# A nanobody against a putative Se/S carrier protein-like domain

An isoleucine on one strand of the target offered a binder both a greasy side chain and a backbone free to form hydrogen bonds. It lay beside a helix, in a putative Se/S carrier protein-like domain from Eubacteriales, and the binder was a 123-residue nanobody.

Target sequence: MKNYYILFANYTEGLLLHDLLKANGHKARISPTPRTIQGSVPCGMSLLVKEEDIEGVKACIEENKAVYHDIVETECLIKSDRNKFC

Starting nanobody: QVQLVESGGGLVQAGGSLRLSCAASGRISSDHDMAWFRQAPGKEREFVAAVFSDGSTFYADSVKGRFTISRDNAKNTVFLQMNSLKPEDTAVYYCAADEDGYISFHYDDYDYWGQGTQVTVSS

Predicted structure:
Amino acid sequence: MKNYYILFANYTEGLLLHDLLKANGHKARISPTPRTIQGSVPCGMSLLVKEEDIEGVKACIEENKAVYHDIVETECLIKSDRNKFC
Amino acid sequence: QVQLVESGGGLVQAGGSLRLSCAASGRISSDHDMAWFRQAPGKEREFVAAVFSDGSTFYADSVKGRFTISRDNAKNTVFLQMNSLKPEDTAVYYCAADEDGYISFHYDDYDYWGQGTQVTVSS
Repeated sequence: MKNYYILFANYTEGLLLHDLLKANGHKARISPTPRTIQGSVPCGMSLLVKEEDIEGVKACIEENKAVYHDIVETECLIKSDRNKFC
Repeated sequence: QVQLVESGGGLVQAGGSLRLSCAASGRISSDHDMAWFRQAPGKEREFVAAVFSDGSTFYADSVKGRFTISRDNAKNTVFLQMNSLKPEDTAVYYCAADEDGYISFHYDDYDYWGQGTQVTVSS
């Protein structure tokens, strides 16, 4: 099963997006960002979205022009080492 | 039956430290992610910190660098070490869990709450 991590530059972007998704009935969870996909993003927190929910979440983001950094697809839940937190 | 019991609160001078504990029982296990929230008088409960089942942690900006969340899975207990305390940290502190073990910034997404422990930081 594929999982999707929505990355954001800081705590505020993540909080706003999480609020928006909740207000529109979309499921997303706070999750540590796996080190292998965090790259240069300073915030080690992300929103985790399951494969079955991702298309609705993307549509909500587009309709509301929500701010985020990237959406990364993974084949499974990646066990993170130490993440750099916001 | 699920129970969450906080302890360790008290009165402390600004700059001081306290260590809170949250003992979990029932269906709440090491597989559940756990969170601390706090509620100051006249305000809603606000997110403080979370510890994930994989040991990762996450903190609200207002406490980052001063608070440390940890867990002892053998005792099914979560801790919040609070250092460099400020008067604005004065609140009732709650631990929380979701039935499915997930974390949210929103307090109304959690099914289980402890009764809370008062933390008062004097200036």

All structures and binding effects here were computed, not measured, and may be mistaken. Numbering is sequential along each chain and follows no antibody scheme.

At the start, the binder's CDR3 gripped that isoleucine, I30, and the target helix bearing H18, D19 and K22. CDR2 covered target P32 and reached Y11. Each round was compared with the baseline, the best design up to then.

## Round 1: I103P and F105M

The CDR3 swaps I103P and F105M were predicted to diminish binding. I103 had paired backbones with target I30, while F105 lay against target Y11, L15, H18, I30 and M45. Proline lacks a backbone NH and methionine lacks a flat ring, so either could have hurt. The variant could not be placed reliably, and the starting design remained the baseline.

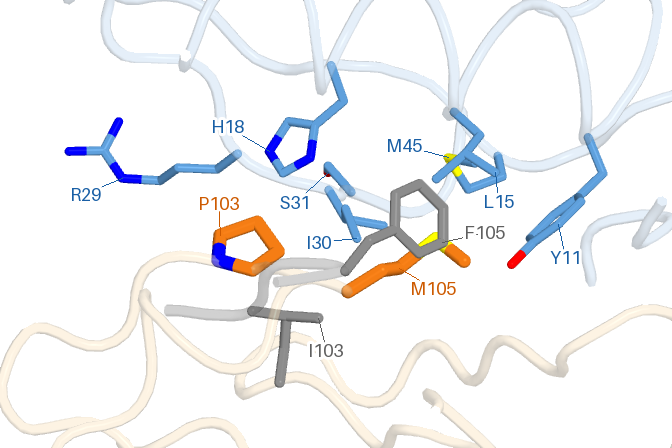
F105M and I103P laid onto the earlier pose near target Y11, L15, H18 and I30, with old side chains gray, new ones orange and target residues blue. Each close-up shows one of several predicted models, with close polar atoms joined by dashes; a bond that most other predictions lack is treated as absent in the text.

## Round 2: D54E and D108H

With D54E in CDR2 and D108H in CDR3, predicted affinity decreased. D54 had only grazed target P32, but D108 had formed a salt bridge with target K22. A mostly neutral histidine would forfeit that pairing, although the new pose was too uncertain to confirm this. Neither swap was kept.

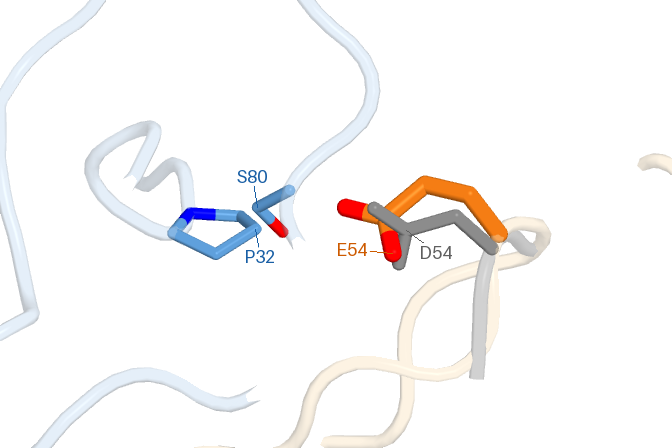
D54E laid onto the earlier pose, near target P32 and S80.

## Round 3: S104T and D108N

The design carrying S104T and D108N in CDR3 was expected to be a weaker binder. S104 had brushed target H18 and I30, and threonine added a branch there. Asparagine kept the shape of D108 without its charge. No dependable pose emerged and the pair was dropped, but two rounds now hinted that target K22 favored an acidic partner.

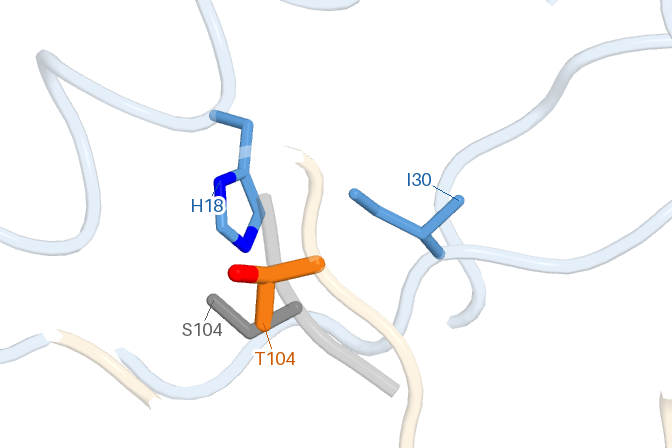
S104T beside target H18 and I30.

## Round 4: F58L and H106F

F58L in CDR2 and H106F in CDR3 were together predicted to boost binding. F58 had touched target Y11 and M45, whereas leucine reached Y11, I30 and F85. F106 gave up the histidine's hydrogen bond to target D19 but still rested on H18, D19 and K22, where a nonpolar ring may have suited the side-chain carbons. Both swaps entered the baseline.

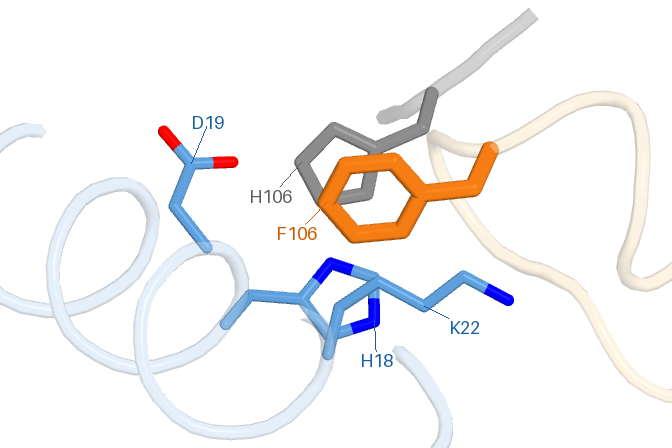
H106F against target H18, D19 and K22.

## Round 5: F105I and F106L

After F105I and F106L, the nanobody was predicted to bind much more weakly. These adjacent CDR3 rings had covered the target helix from Y11 to K22. Smaller aliphatic groups kept the hydrophobicity but perhaps covered too little surface. The variant had no trustworthy pose, and both rings stayed.

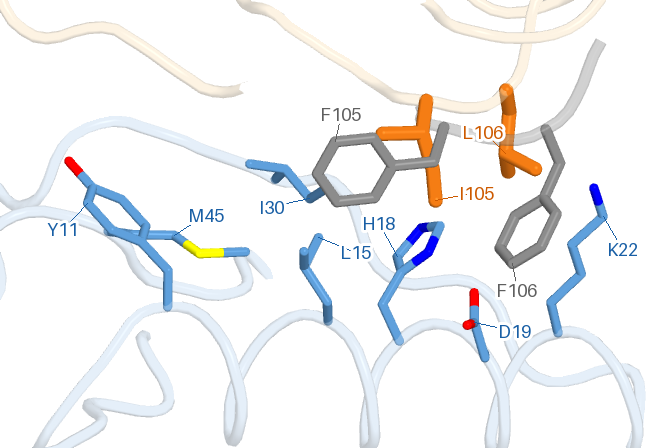
F105I and F106L near target Y11, L15, H18, D19, K22 and I30.

## Round 6: D54G and F106V

Combining D54G with F106V was predicted to be very harmful. In this baseline, binder D54 formed a salt bridge with target R82, which glycine could not make. Valine also offered target H18, D19 and K22 much less surface than F106 had. The pose was unresolved and either loss could have mattered, so the baseline stood with neither swap singled out.

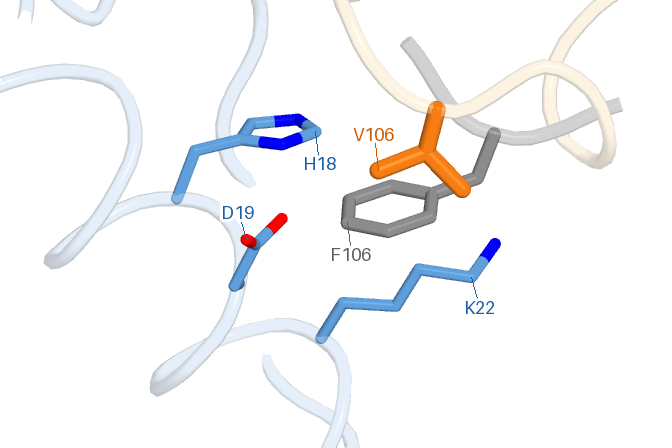
F106V beside target H18, D19 and K22.

## Round 7: L58F

L58F alone decreased predicted affinity. It replaced the leucine touching target Y11, I30 and F85 with the original ring and left the pose in doubt. This isolated half of round 4: with F106 present, leucine was preferred, possibly because it fitted more easily among those side chains. L58 was retained.

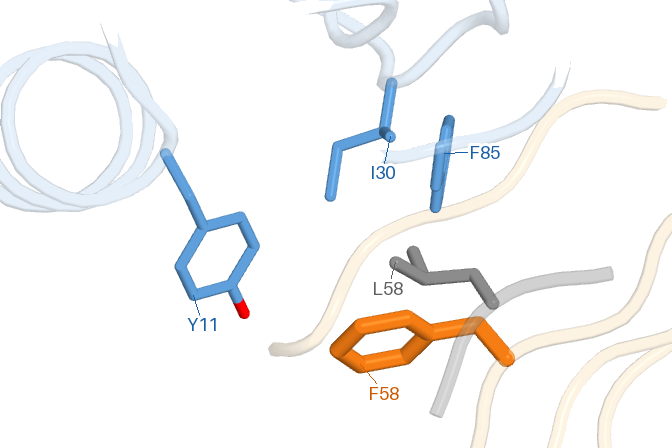
L58F among target Y11, I30 and F85.

## Round 8: I103W and F106K

I103W with F106K was expected to give a far weaker binder. Tryptophan may have crowded the backbone pairing between binder I103 and target I30, while lysine put a positive charge where F106 had met target K22. With no reliable pose, both ideas remained conjecture, and the swaps were discarded.

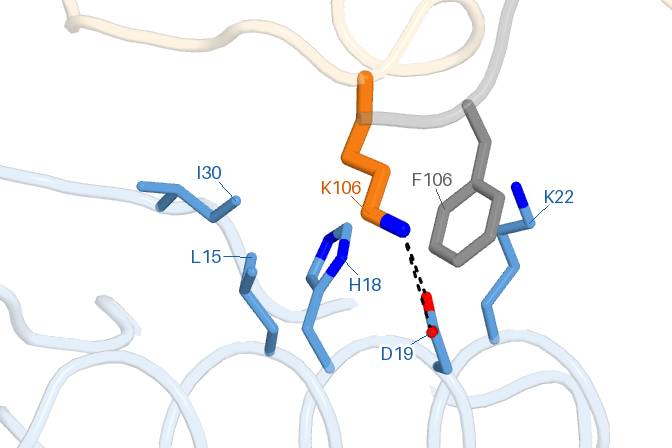
F106K near target L15, H18, D19, K22 and I30.

## Round 9: D98G and Y102G

With D98G and Y102G in CDR3, the design was predicted to bind more tightly. Position 98 had no steady target contact before or after. Y102 had leaned on target R29, and glycine only skimmed R29, I30 and L48.

Nearby, binder D100 gained contact with target K50, and binder G101 formed a backbone hydrogen bond to target R29. Binder L58 lost touch with target I30, as did binder F105 with target Y11. The glycines may have let the loop settle differently against the strands, and they were carried forward as a pair.

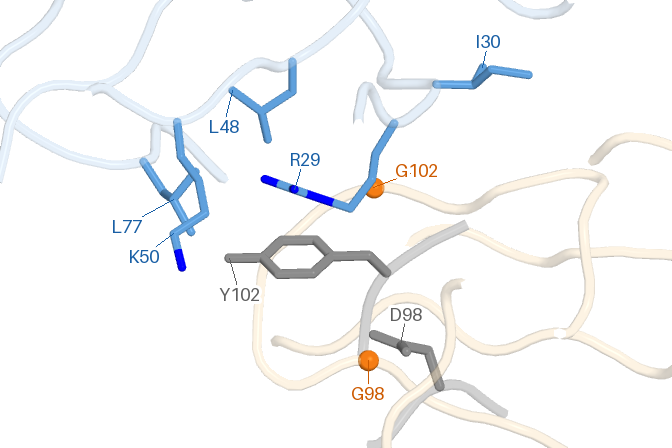
Y102G and D98G with target R29, I30, L48, K50 and L77.

## Round 10: S56L

The CDR2 swap S56L greatly increased predicted affinity. Serine had made only glancing contact with target P32, N83 and F85. Leucine packed against target P32, R82 and K84, probably burying the proline ring and the carbon stems of the two basic residues. Made alone, this swap earned the credit and joined the baseline.

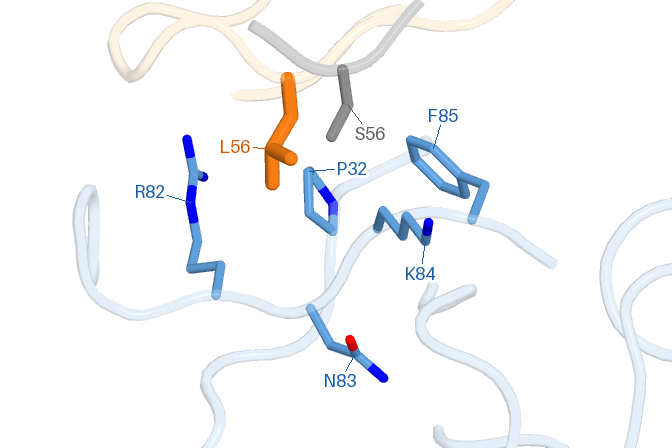
S56L among target P32, R82, N83, K84 and F85.

## Round 11: D31H

D31H in CDR1 was predicted to diminish binding sharply. D31 had made a backbone hydrogen bond to target K79, but histidine held no lasting contact. Target R82 also lost its salt bridge with binder D54 and its packing with binder L56. The aspartate may thus have helped hold this basic target loop against CDR2, and it was kept.

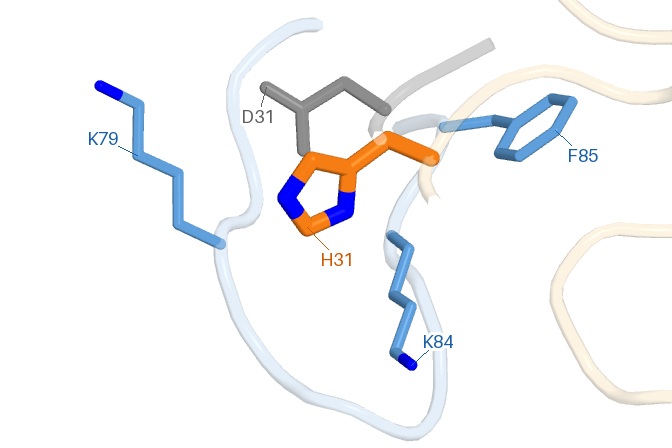
D31H with target K79, K84 and F85.

## Round 12: S53H and G102D

The variant with S53H in CDR2 and G102D in CDR3 was predicted to bind far more weakly. S53 had lightly touched target K79 and R82, and G102 had lain close to target R29 and I30. Either larger residue might have disturbed the fit, but no credible pose was available to tell which. The baseline was unchanged.

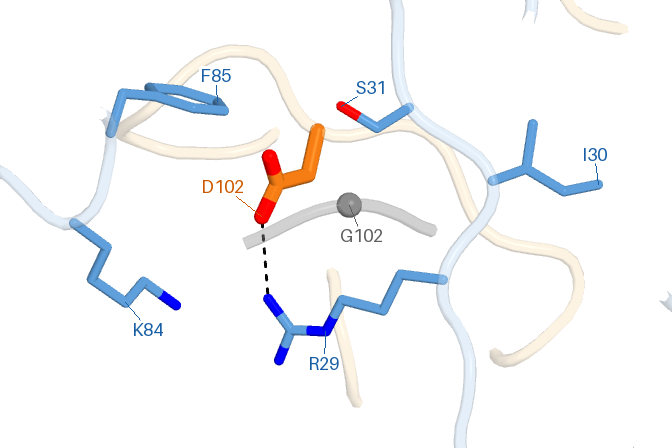
G102D with target R29, I30, S31, K84 and F85.

## Round 13: D109E

D109E in CDR3 was predicted to be harmless, leaving binding about the same. Glutamate preserved the salt bridge with target K22, packed against it and added a backbone hydrogen bond to target R29, as did binder G102. The extra contacts brought no clear predicted gain, suggesting that either acid would serve. The baseline kept D109.

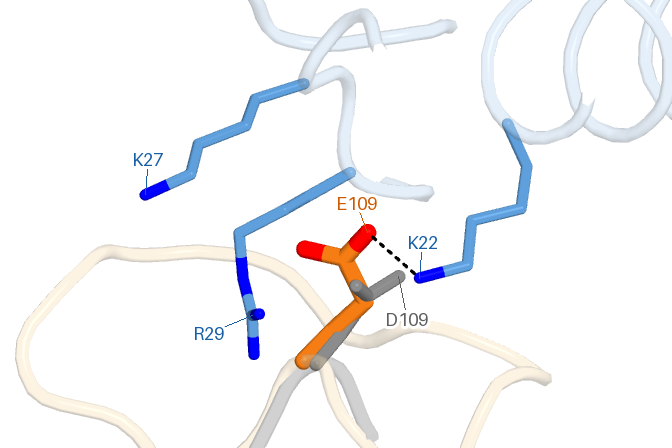
D109E near target K22, K27 and R29.

## Round 14: S53A and Y110F

Predicted affinity decreased steeply with S53A and Y110F, each of which removed a hydroxyl. A53 grazed target K79 and R82 just as serine had. In CDR3, F110 brushed target R29, whereas tyrosine had made no steady contact. These contacts did not explain the loss, and neither swap was adopted.

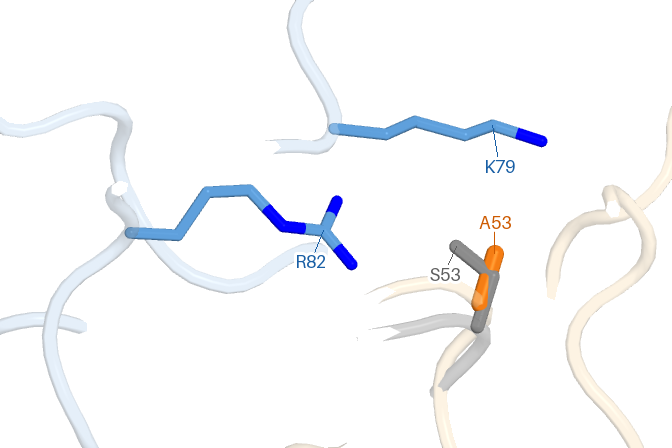
S53A beside target K79 and R82.

## Round 15: S53Y and L58I

S53Y and L58I were jointly predicted to be strongly harmful. Y53 met target F85 in place of the serine's light contacts with K79 and R82. I58 only skimmed target Y11 and I30, where leucine had packed on Y11 and F85. Binder G102 gained a backbone hydrogen bond to target R29, but binder L56 lost target R82. The CDR2 fit had probably loosened, and the pair was set aside.

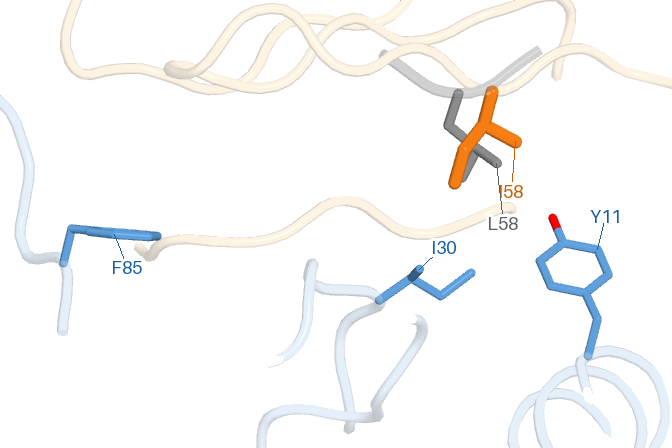
L58I near target Y11, I30 and F85.

## Round 16: L58F and F106R

L58F plus F106R was expected to make a much weaker binder. L58F again replaced the leucine against target Y11 and F85, a swap already unfavorable in round 7. Arginine may have added repulsion from target K22, where F106 had packed. The pose was uncertain, and the baseline held.

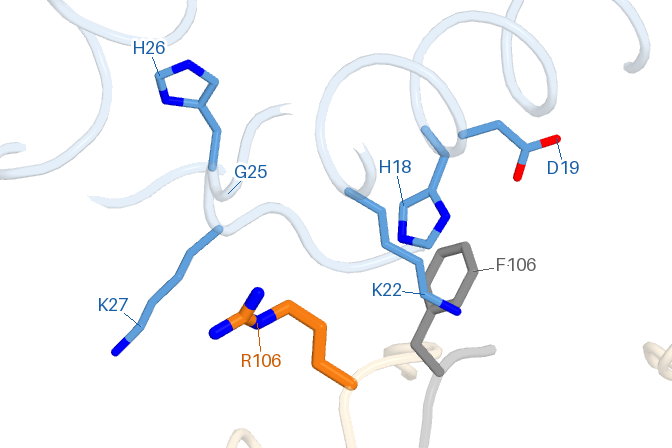
F106R near target H18, D19, K22, H26 and K27.

## The final design

The best design came from round 10 and carried S56L, F58L, D98G, Y102G and H106F. It had a confidently modelled interface and was predicted to bind far more tightly than the start.

Final nanobody: QVQLVESGGGLVQAGGSLRLSCAASGRISSDHDMAWFRQAPGKEREFVAAVFSDGLTLYADSVKGRFTISRDNAKNTVFLQMNSLKPEDTAVYYCAAGEDGGISFFYDDYDYWGQGTQVTVSS

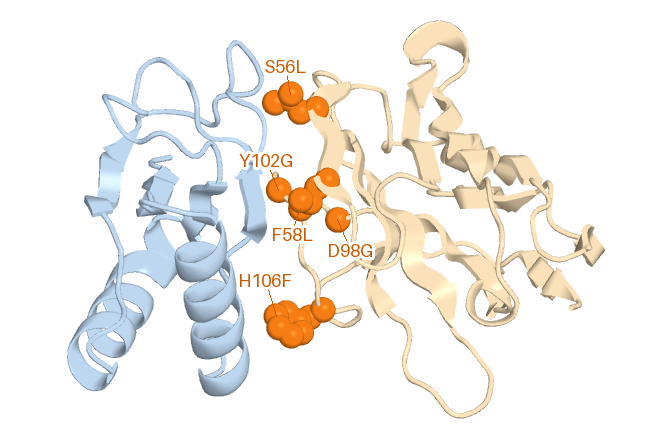
The final complex, with the target pale blue, the binder pale orange and the side chains that differ from the start as orange spheres.

## What this target wants

The predictions favored a hydrophobic center. Binder I103 paired backbones with target I30, while F105 and F106 covered the target helix around H18. In CDR2, F52 lay across target I30 to P32 and F85. The clearest single gain was leucine at 56, against target P32, R82 and K84, and leucine was also preferred at 58, against target Y11 and F85.

Around that center, the models favored acids facing the target's basic residues: binder D31 near K79, D54 with R82, D100 with K50, and D108 and either acid at 109 with K22. Glycines at binder positions 98 and 102 were favored together.

The predictions argued most directly against histidine at binder position 31 and phenylalanine at 58. They also discouraged replacing S53, I103 or D108, shrinking the rings at 105 and 106, or putting a positive charge at 106, although those swaps were only tried in pairs.